Client: The target is a YdcH family protein from Betaproteobacteria: MNESLHSPQRHLIELRMAHADLDQLIDAAGEQATIDELALKRLKKRRLMLRDQISLLEAELDPPSKA

My starting antibody Fv, numbered sequentially along each chain, is: VH: QVQLPESGPRLVKPSETLSLTCSVSGESIGYDFRLWTWIRQHPGKGLEWIGNILLAGFLFYSPSLKTRLTISIDTSKNQFYLRLNSATAADTAVYYCARGPFSIPDISGSPNIDDVWGQGTTVTVSS VL: DIVMTQSPLSLPVTPGEPASISCRSSQSVLRIGGRNRLDWYLQKPGQSPQLLIYLASYLRSGVPDRFSGSGSGTYFTLKISRVEAEDVGVYYCMQRLHLLTTFGQGTKVEIK

Backbone model:
């Protein structure tokens, strides 16, 4: 066991936390009576970018294995 | 590195407006989707969330305070503000400003899960 | 509002002794398809609160491994395996399932 293995796994957990936080913020912002649609689009773009980062790191940490 | 000193009058008379300033240094408040937050701590009690502002103008207020509460931001001064109208003795507390708790990614897409809090400023509401 | 209730509210400890703090929420803080949205903070004497544990069980970088967090849904526990003098202060649980975040009442840990 070494620090490099723990560091990438911790980073993934932190990315998932950030994604969940951003998702909740987007939901709450979308419920407000007055919505800045451009700002909401920026939040959604950041959420998409974060999802892509998570997917890439998931693939690197748990690649498809054989037998 | 990022610092959030609070400032404003330490003594407020009942019925007057409690006004505080959070001065942000080490980070630009105007170029990030960060939640800028006010929290307070009553004497001998725990922490209470007051509300927050996201730069895009999204405001989130504690339901118990929302009728008296205004949070605003001035990006040119790198500051955000708390105004609580009609102060009462129940508003006596240590007031903190903070970045967070929600970890919104920066431009690089990296989350910052470390919260940053000011040092706190004591406001007493008393006649 | 999600009410967070901590127990005990005061916890005198002897250095080297274990400590345990519980936190109960009035409704589940487990995000559907996700993780428990429960954090632990420590406010040391004369200082601002600082994050110790996020998502119920993950230690913030730099937090000693004598700290641990566990639990799910509505009941959570913070444990210190061997209390040190620097661990004194008030411990708060906080839910962040919603933007209207709420804190527990705090648990004061002190040496005695």
């Amino acid at each position: 066991m070494n620090e490099s293995l723990h560091s990438p796994q911790r980073h993934l957990i932190e990315l998932r936390m950030a994604h969940a936080d951003l998702d909740q913020l987007i939901d709450a912002a979308g419920e407000q009576a007055t919505i800045d649609e451009l700002a909401l689009k920026r939040l959604k773009k950041r959420r998409l970018m974060l999802r892509d980062q998570i997917s890439l790191l998931e693939a690197e940490l748990d690649p498809p294995s054989k037998a | 590195q990022v610092q959030l000193p609070e400032s404003g009058p330490r003594l407020v008379k009942p019925s007057e407006t409690l006004s505080l300033t959070c001065s942000v240094s080490g980070e630009s408040i105007g170029y990030d989707f960060r939640l800028w937050t006010w929290i307070r701590q009553h004497p001998g009690k725990g922490l209470e969330w007051i509300g927050n502002i996201l730069l895009a103008g999204f405001l989130f207020y504690s339901p118990s305070l929302k009728t008296r509460l205004t949070i605003s931001i001035d990006t040119s001064k790198n500051q955000f503000y708390l105004r609580l109208n009609s102060a009462t003795a129940a508003d006596t507390a240590v007031y903190y400003c903070a970045r967070g708790p929600f970890s919104i990614p920066d431009i690089s897409g990296s989350p910052n899960i470390d919260d940053v809090w000011g040092q706190g400023t004591t406001v007493t509401v008393s006649s | 509002d999600i009410v967070m209730t901590q127990s005990p509210l005061s916890l005198p400890v002897t250095p080297g002794e274990p400590a345990s703090i519980s936190c109960r929420s009035s409704q589940s803080v487990l995000r559907i398809g996700g993780r428990n949205r429960l954090d632990w903070y420590l406010q040391k004497p004369g200082q601002s609160p600082q994050l110790l544990i996020y998502l119920a069980s993950y230690l913030r970088s730099g937090v000693p491994d004598r700290f641990s967090g566990s639990g799910s849904g509505t009941y959570f526990t913070l444990k210190i395996s061997r209390v040190e003098a620097e661990d004194v202060g008030v411990y708060y649980c906080m839910q962040r399932l919603h933007l209207l975040t709420t804190f527990g009442q705090g648990t004061k840990v002190e040496i005695k």

Consultant: The structures and binding effects are computed, not measured, and may be mistaken.

Client: VL Y54, in the framework, hydrogen-bonds to target E14 and rests against M17. Will the target be bound less tightly after Y54Q?

Consultant: No, equally tightly by prediction, so the parent sequence stays. Glutamine keeps only the M17 contact, while VH I104 gains target L22, perhaps compensating.

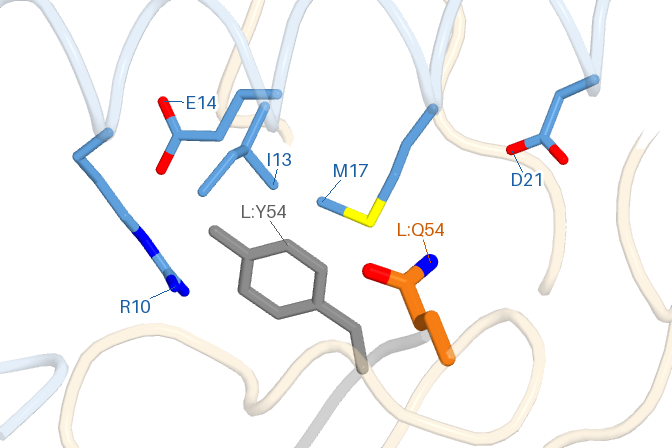
VL Y54Q near target E14 and M17, with the old side chain gray, the new orange and target residues blue. Each close-up shows one of several predicted models, with close polar atoms joined by dashes; a bond that most other predictions lack is treated as absent in the text.

Client: In CDR-H3, VH S103 makes a backbone hydrogen bond with target D21, I107 grazes R46, and G109 grazes L15 and Q53. Do S103T, I107V and G109Y give a firmer hold?

Consultant: No, a looser one is predicted. No reliable pose emerges, so the cause is unclear.

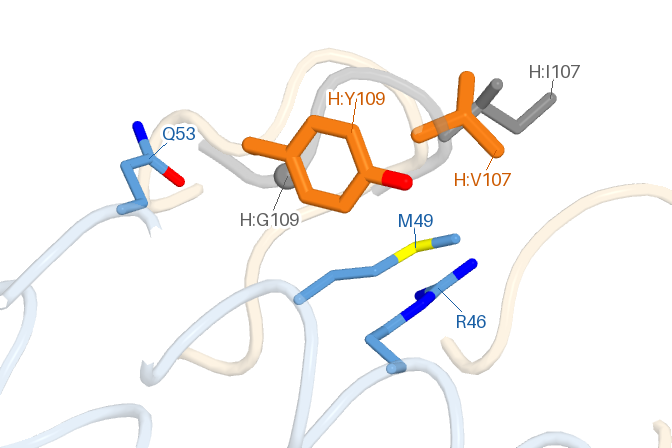
VH G109Y and I107V near target R46, M49 and Q53.

Client: VH F58 in CDR-H2 contacts target A29, A39 and L43; VH P111 in CDR-H3 contacts E14 and L15. Will F58Q with P111M engage the target more strongly?

Consultant: No, less strongly in the prediction. The pose is uncertain, but polar glutamine may suit that hydrophobic patch poorly.

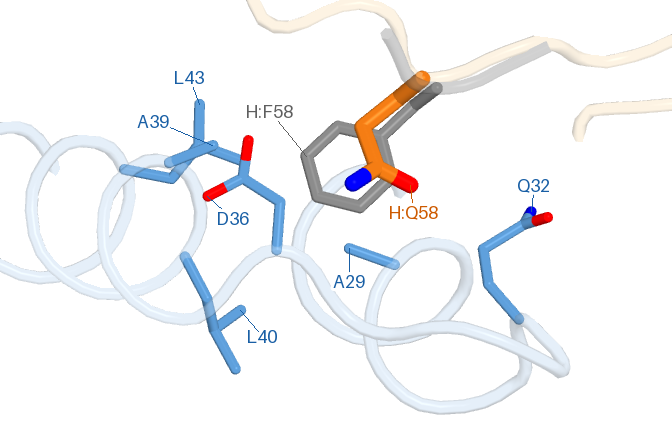
VH F58Q near target A29, A39 and L43.

Client: VH D106 only brushes target R46. Would D106G mature affinity?

Consultant: No, predicted affinity stays flat, and the change is dropped. Glycine makes a backbone hydrogen bond with R46, while VH P111 loses target E14. The acidic side chain seems dispensable.

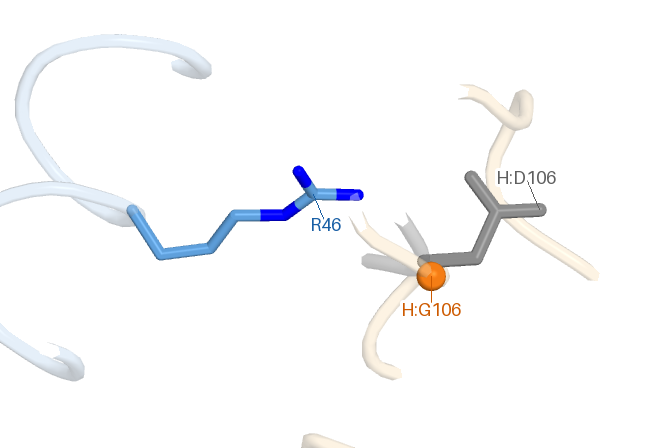
VH D106G beside target R46.

Client: VH G57 in CDR-H2 has no lasting contact, and VH P111 lies against target E14 and L15. Will G57S with P111L loosen binding?

Consultant: No, predicted binding tightens, making this the parent sequence. Serine hydrogen-bonds to target D36, while leucine only skims H11, E14 and L15. VH L55 gains target A39 and L43, and VH Y31 a backbone bond with R42. Better CDR-H2 anchoring may explain it, though neither change is tested alone.

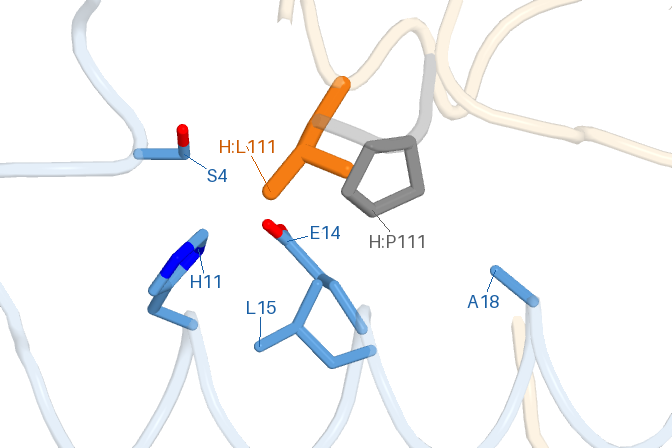
VH P111L near target H11, E14 and L15.

Client: VL R96 in CDR-L3 forms a salt bridge with target D21. I'm curious whether R96W holds the target more firmly.

Consultant: No, less firmly, as modelled. Tryptophan hardly reaches D21, and VL Y54 loses its bond to target E14. Removing a positive partner for D21 is the likely cost.

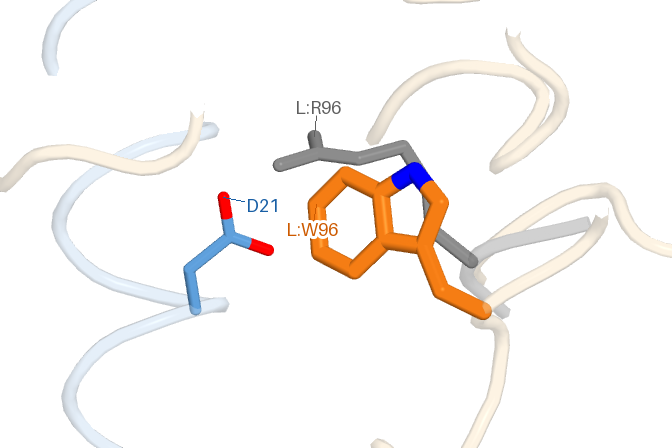
VL R96W near target D21, with the old binder overlaid on the new pose.

Client: VH F60 covers target L25, A28 and A29; VL R37 in CDR-L1 pairs with D21; VL Y58 in CDR-L2 contacts R10 and I13. Will VH F60I with VL R37K and Y58G strengthen engagement?

Consultant: No, it is predicted to weaken. Lysine keeps the salt bridge, but isoleucine and glycine make no lasting contact, and the pose moves. Losing two aromatic surfaces plausibly contributes.

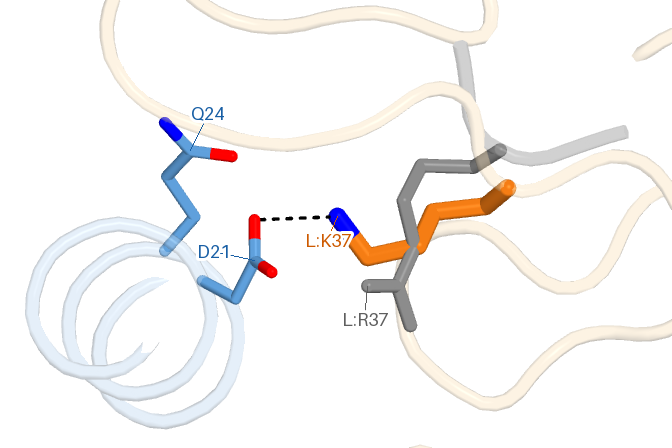
VL R37K near target D21 and Q24, with the old binder overlaid on the new pose.

Client: VH F58 nestles among target A29, Q32, A39, L40 and L43; VL R37 pairs with D21, and VL Y54 bonds to E14. Would VH F58H with VL R37S and Y54L be affinity-maturing?

Consultant: No, predicted affinity erodes sharply. This candidate has no dependable pose; disturbing hydrophobic packing, a salt bridge and a hydrogen bond together may be too much.

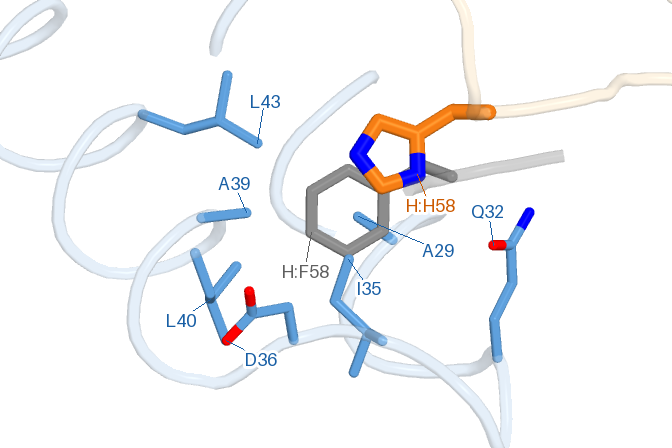
VH F58H near target A29, A39, L40 and L43.

Client: VH F58 occupies that same patch, VH S103 bonds to target D21, and VL Y58 contacts R10 and I13. Will VH F58Y and S103G with VL Y58E bind less tightly?

Consultant: Yes, far less tightly by prediction. Tyrosine bonds to the backbone of target D36 and L40 but leaves L43. Glutamate pairs with R10 but leaves I13. Glycine loses D21, and VH F102 loses target D21 and L25. The new polar contacts apparently cannot repay these losses.

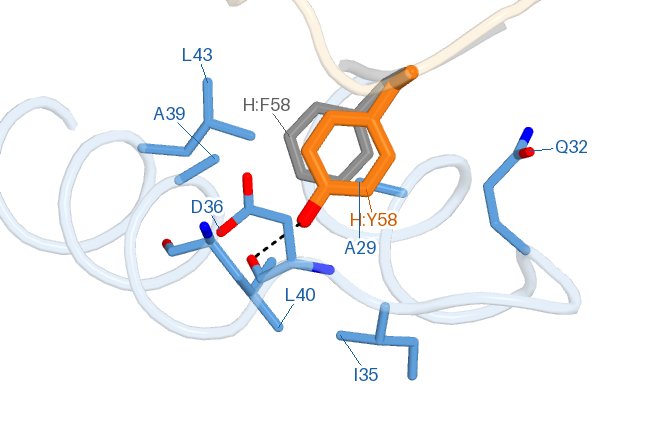
VH F58Y near target D36, L40 and L43.

Client: VH F33 in CDR-H1 contacts target R42, L43 and R46; VH L59 makes a backbone bond with Q32; VL Y58 lies against R10 and I13. Do VH F33L and L59P with VL Y58F give a firmer hold?

Consultant: Yes, a firmer one is predicted, and all three carry forward. Leucine keeps L43 and R46, proline keeps the Q32 bond, and phenylalanine keeps R10 and I13. The contacts don't explain the gain, though proline might stiffen CDR-H2.

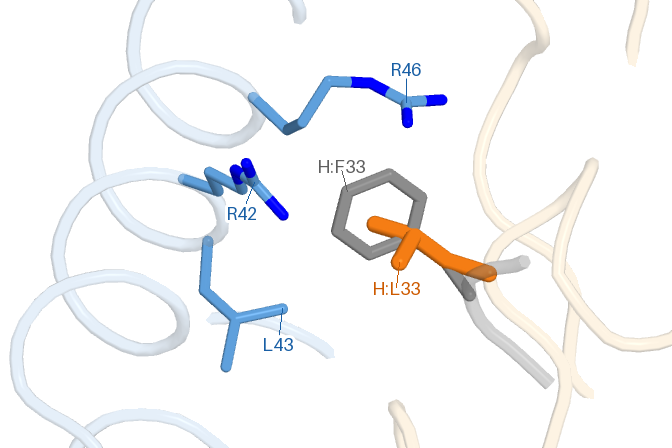
VH F33L near target R42, L43 and R46.

Client: VL G33 in CDR-L1 has no stable contact. Will G33D let the binder engage more strongly?

Consultant: Yes, more strongly as computed, so this becomes the parent sequence. Aspartate only grazes target R16, M17 and A20. VH F102 trades target D21 for M17, and VH I104 gains packing and a backbone bond with R46, while VH L33 and L35 lose contacts. Attraction to R16 or indirect repositioning may be responsible.

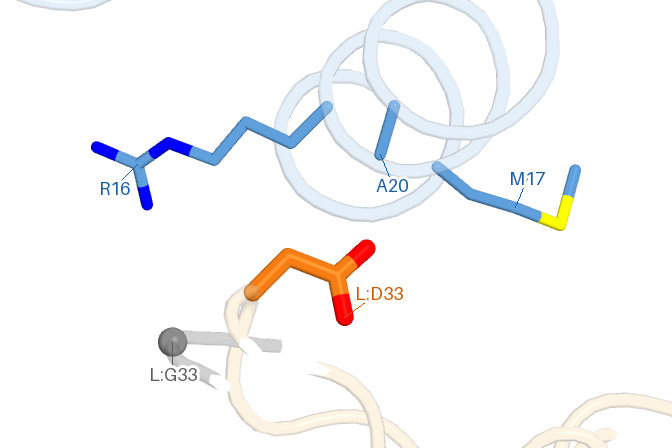
VL G33D near target R16, M17 and A20.

Client: VL F58 rests on target R10 and I13. Would changing it to glutamine, F58Q, mature affinity?

Consultant: No, predicted affinity erodes. Glutamine loses R10 and scarcely meets I13. A broad ring probably covers these side chains better, consistent with the glycine and glutamate candidates.

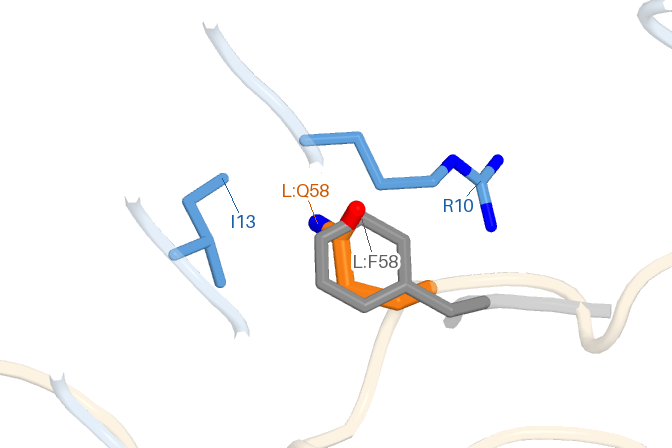
VL F58Q near target R10 and I13.

Client: VH D106 now makes a backbone bond with target Q53. Will D106E loosen binding?

Consultant: No, predicted binding is about equal, and the parent sequence stands. Glutamate trades that bond for a salt bridge with target R46. As with glycine, this side chain seems to matter little.

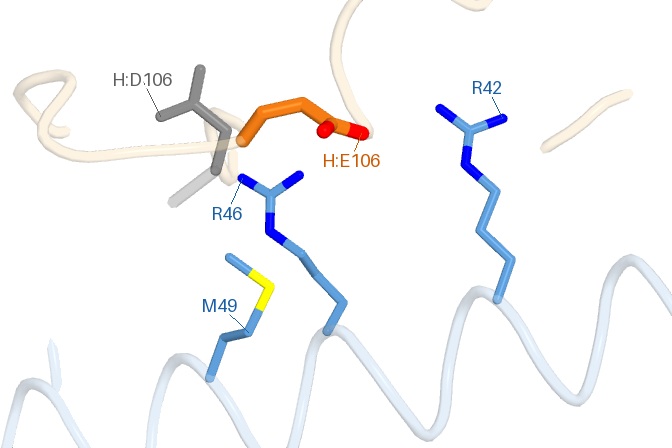
VH D106E near target R42, R46 and M49.

Client: VH S108 in CDR-H3 brushes target Q53; VL R37 contacts M17 and pairs with D21. Do VH S108Y and VL R37K hold the target more firmly?

Consultant: No, much less firmly in the prediction. Tyrosine still only brushes Q53, and lysine keeps D21 but loses M17. Backbone bonds from VH I104 and D106 to target R46 and Q53 also vanish. Either change could be responsible, but keeping the salt bridge appears insufficient.

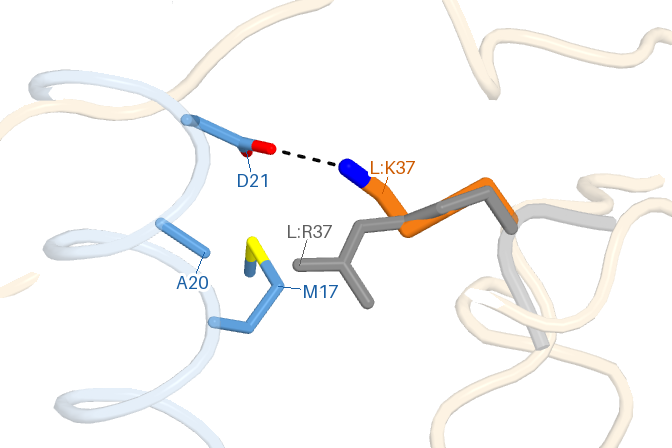
VL R37K near target M17, A20 and D21.

Client: VH I104 contacts target L22 and bonds to R46, VH I113 meets E14, and VL L99 in CDR-L3 covers Q24, L25 and A28. Will VH I104L and I113L with VL L99F strengthen engagement?

Consultant: No, modelled engagement weakens. L104 keeps L22 but swaps R46 for L25, L113 keeps E14, and F99 keeps L25 and A28 while making a backbone bond with Q24. VH D106 also loses its bond to target Q53, so CDR-H3 may sit less well.

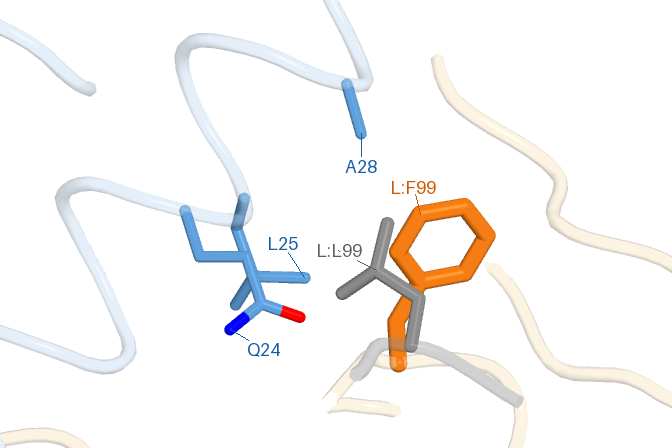
VL L99F near target Q24, L25 and A28.

Client: VL Y54 now hydrogen-bonds to both target R10 and E14. Would Y54F be affinity-maturing?

Consultant: No, computed affinity falls. Phenylalanine touches both but lacks the hydroxyl to bond with them. Glutamine's earlier tolerance may reflect its polarity, or a parent sequence with only the E14 bond to lose.

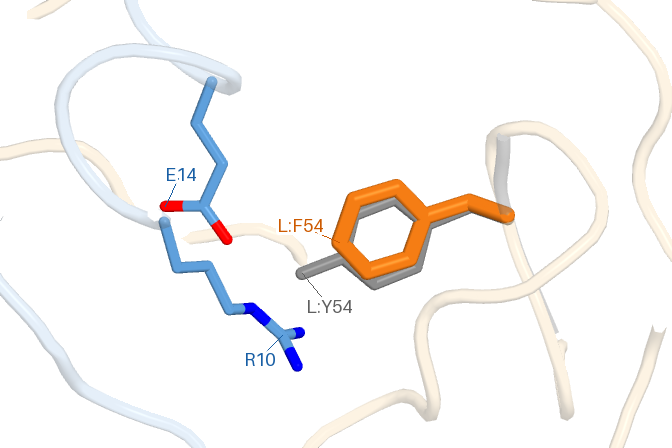
VL Y54F near target R10 and E14.

Client: VH L33 contacts target R46, VH L111 meets E14, and VL R37 engages M17 and D21. Will VH L33W and L111F with VL R37N bind less tightly?

Consultant: Yes, far less tightly by prediction. Tryptophan adds target R42 and L43, and phenylalanine adds A18, but asparagine hardly reaches D21. The lost salt bridge may outweigh the extra packing, though it isn't isolated.

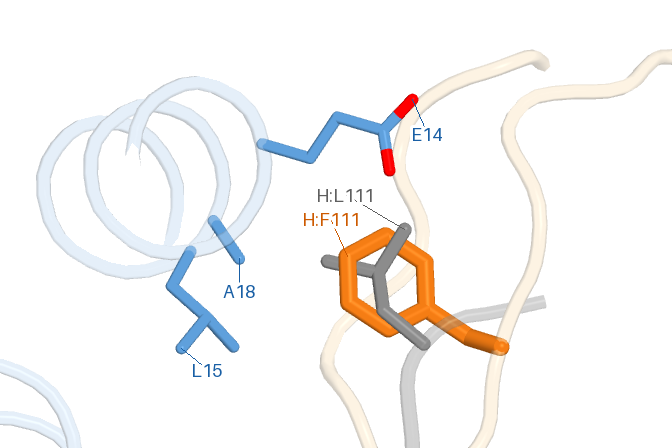
VH L111F near target E14, L15 and A18.

Client: Which candidate is best overall?

Consultant: The one with VH F33L, G57S, L59P and P111L plus VL G33D and Y58F, predicted to bind far better than the start: VH: QVQLPESGPRLVKPSETLSLTCSVSGESIGYDLRLWTWIRQHPGKGLEWIGNILLASFPFYSPSLKTRLTISIDTSKNQFYLRLNSATAADTAVYYCARGPFSIPDISGSLNIDDVWGQGTTVTVSS VL: DIVMTQSPLSLPVTPGEPASISCRSSQSVLRIDGRNRLDWYLQKPGQSPQLLIYLASFLRSGVPDRFSGSGSGTYFTLKISRVEAEDVGVYYCMQRLHLLTTFGQGTKVEIK

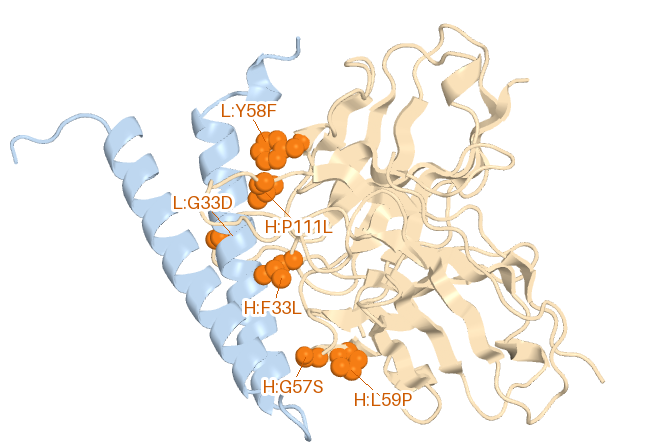
The final complex, target pale blue and binder pale orange, with changed side chains as orange spheres.

Client: What does this target want from a binder?

Consultant: The predictions favor arginines around target D21, supplied by VL R31, R37 and R96. They favor hydrophobic cover for target L25, A28, A29, A39, L40 and L43, from VH L54, L55, F58 and F60 and VL L99. Target R10, I13 and E14 suit a ring at VL 58 and tyrosine at VL 54. VH S57 bonds to target D36, and CDR-H3 makes backbone bonds with R46 and Q53. Aspartate is preferred to glycine at VL 33, while VH 106 is tolerant.

They disfavor replacing VL R96, removing the VL Y54 hydroxyl, or losing the VL F58 ring. Replacing VL R37 or making VH F58 more polar also looks risky, though that evidence comes only from combined changes.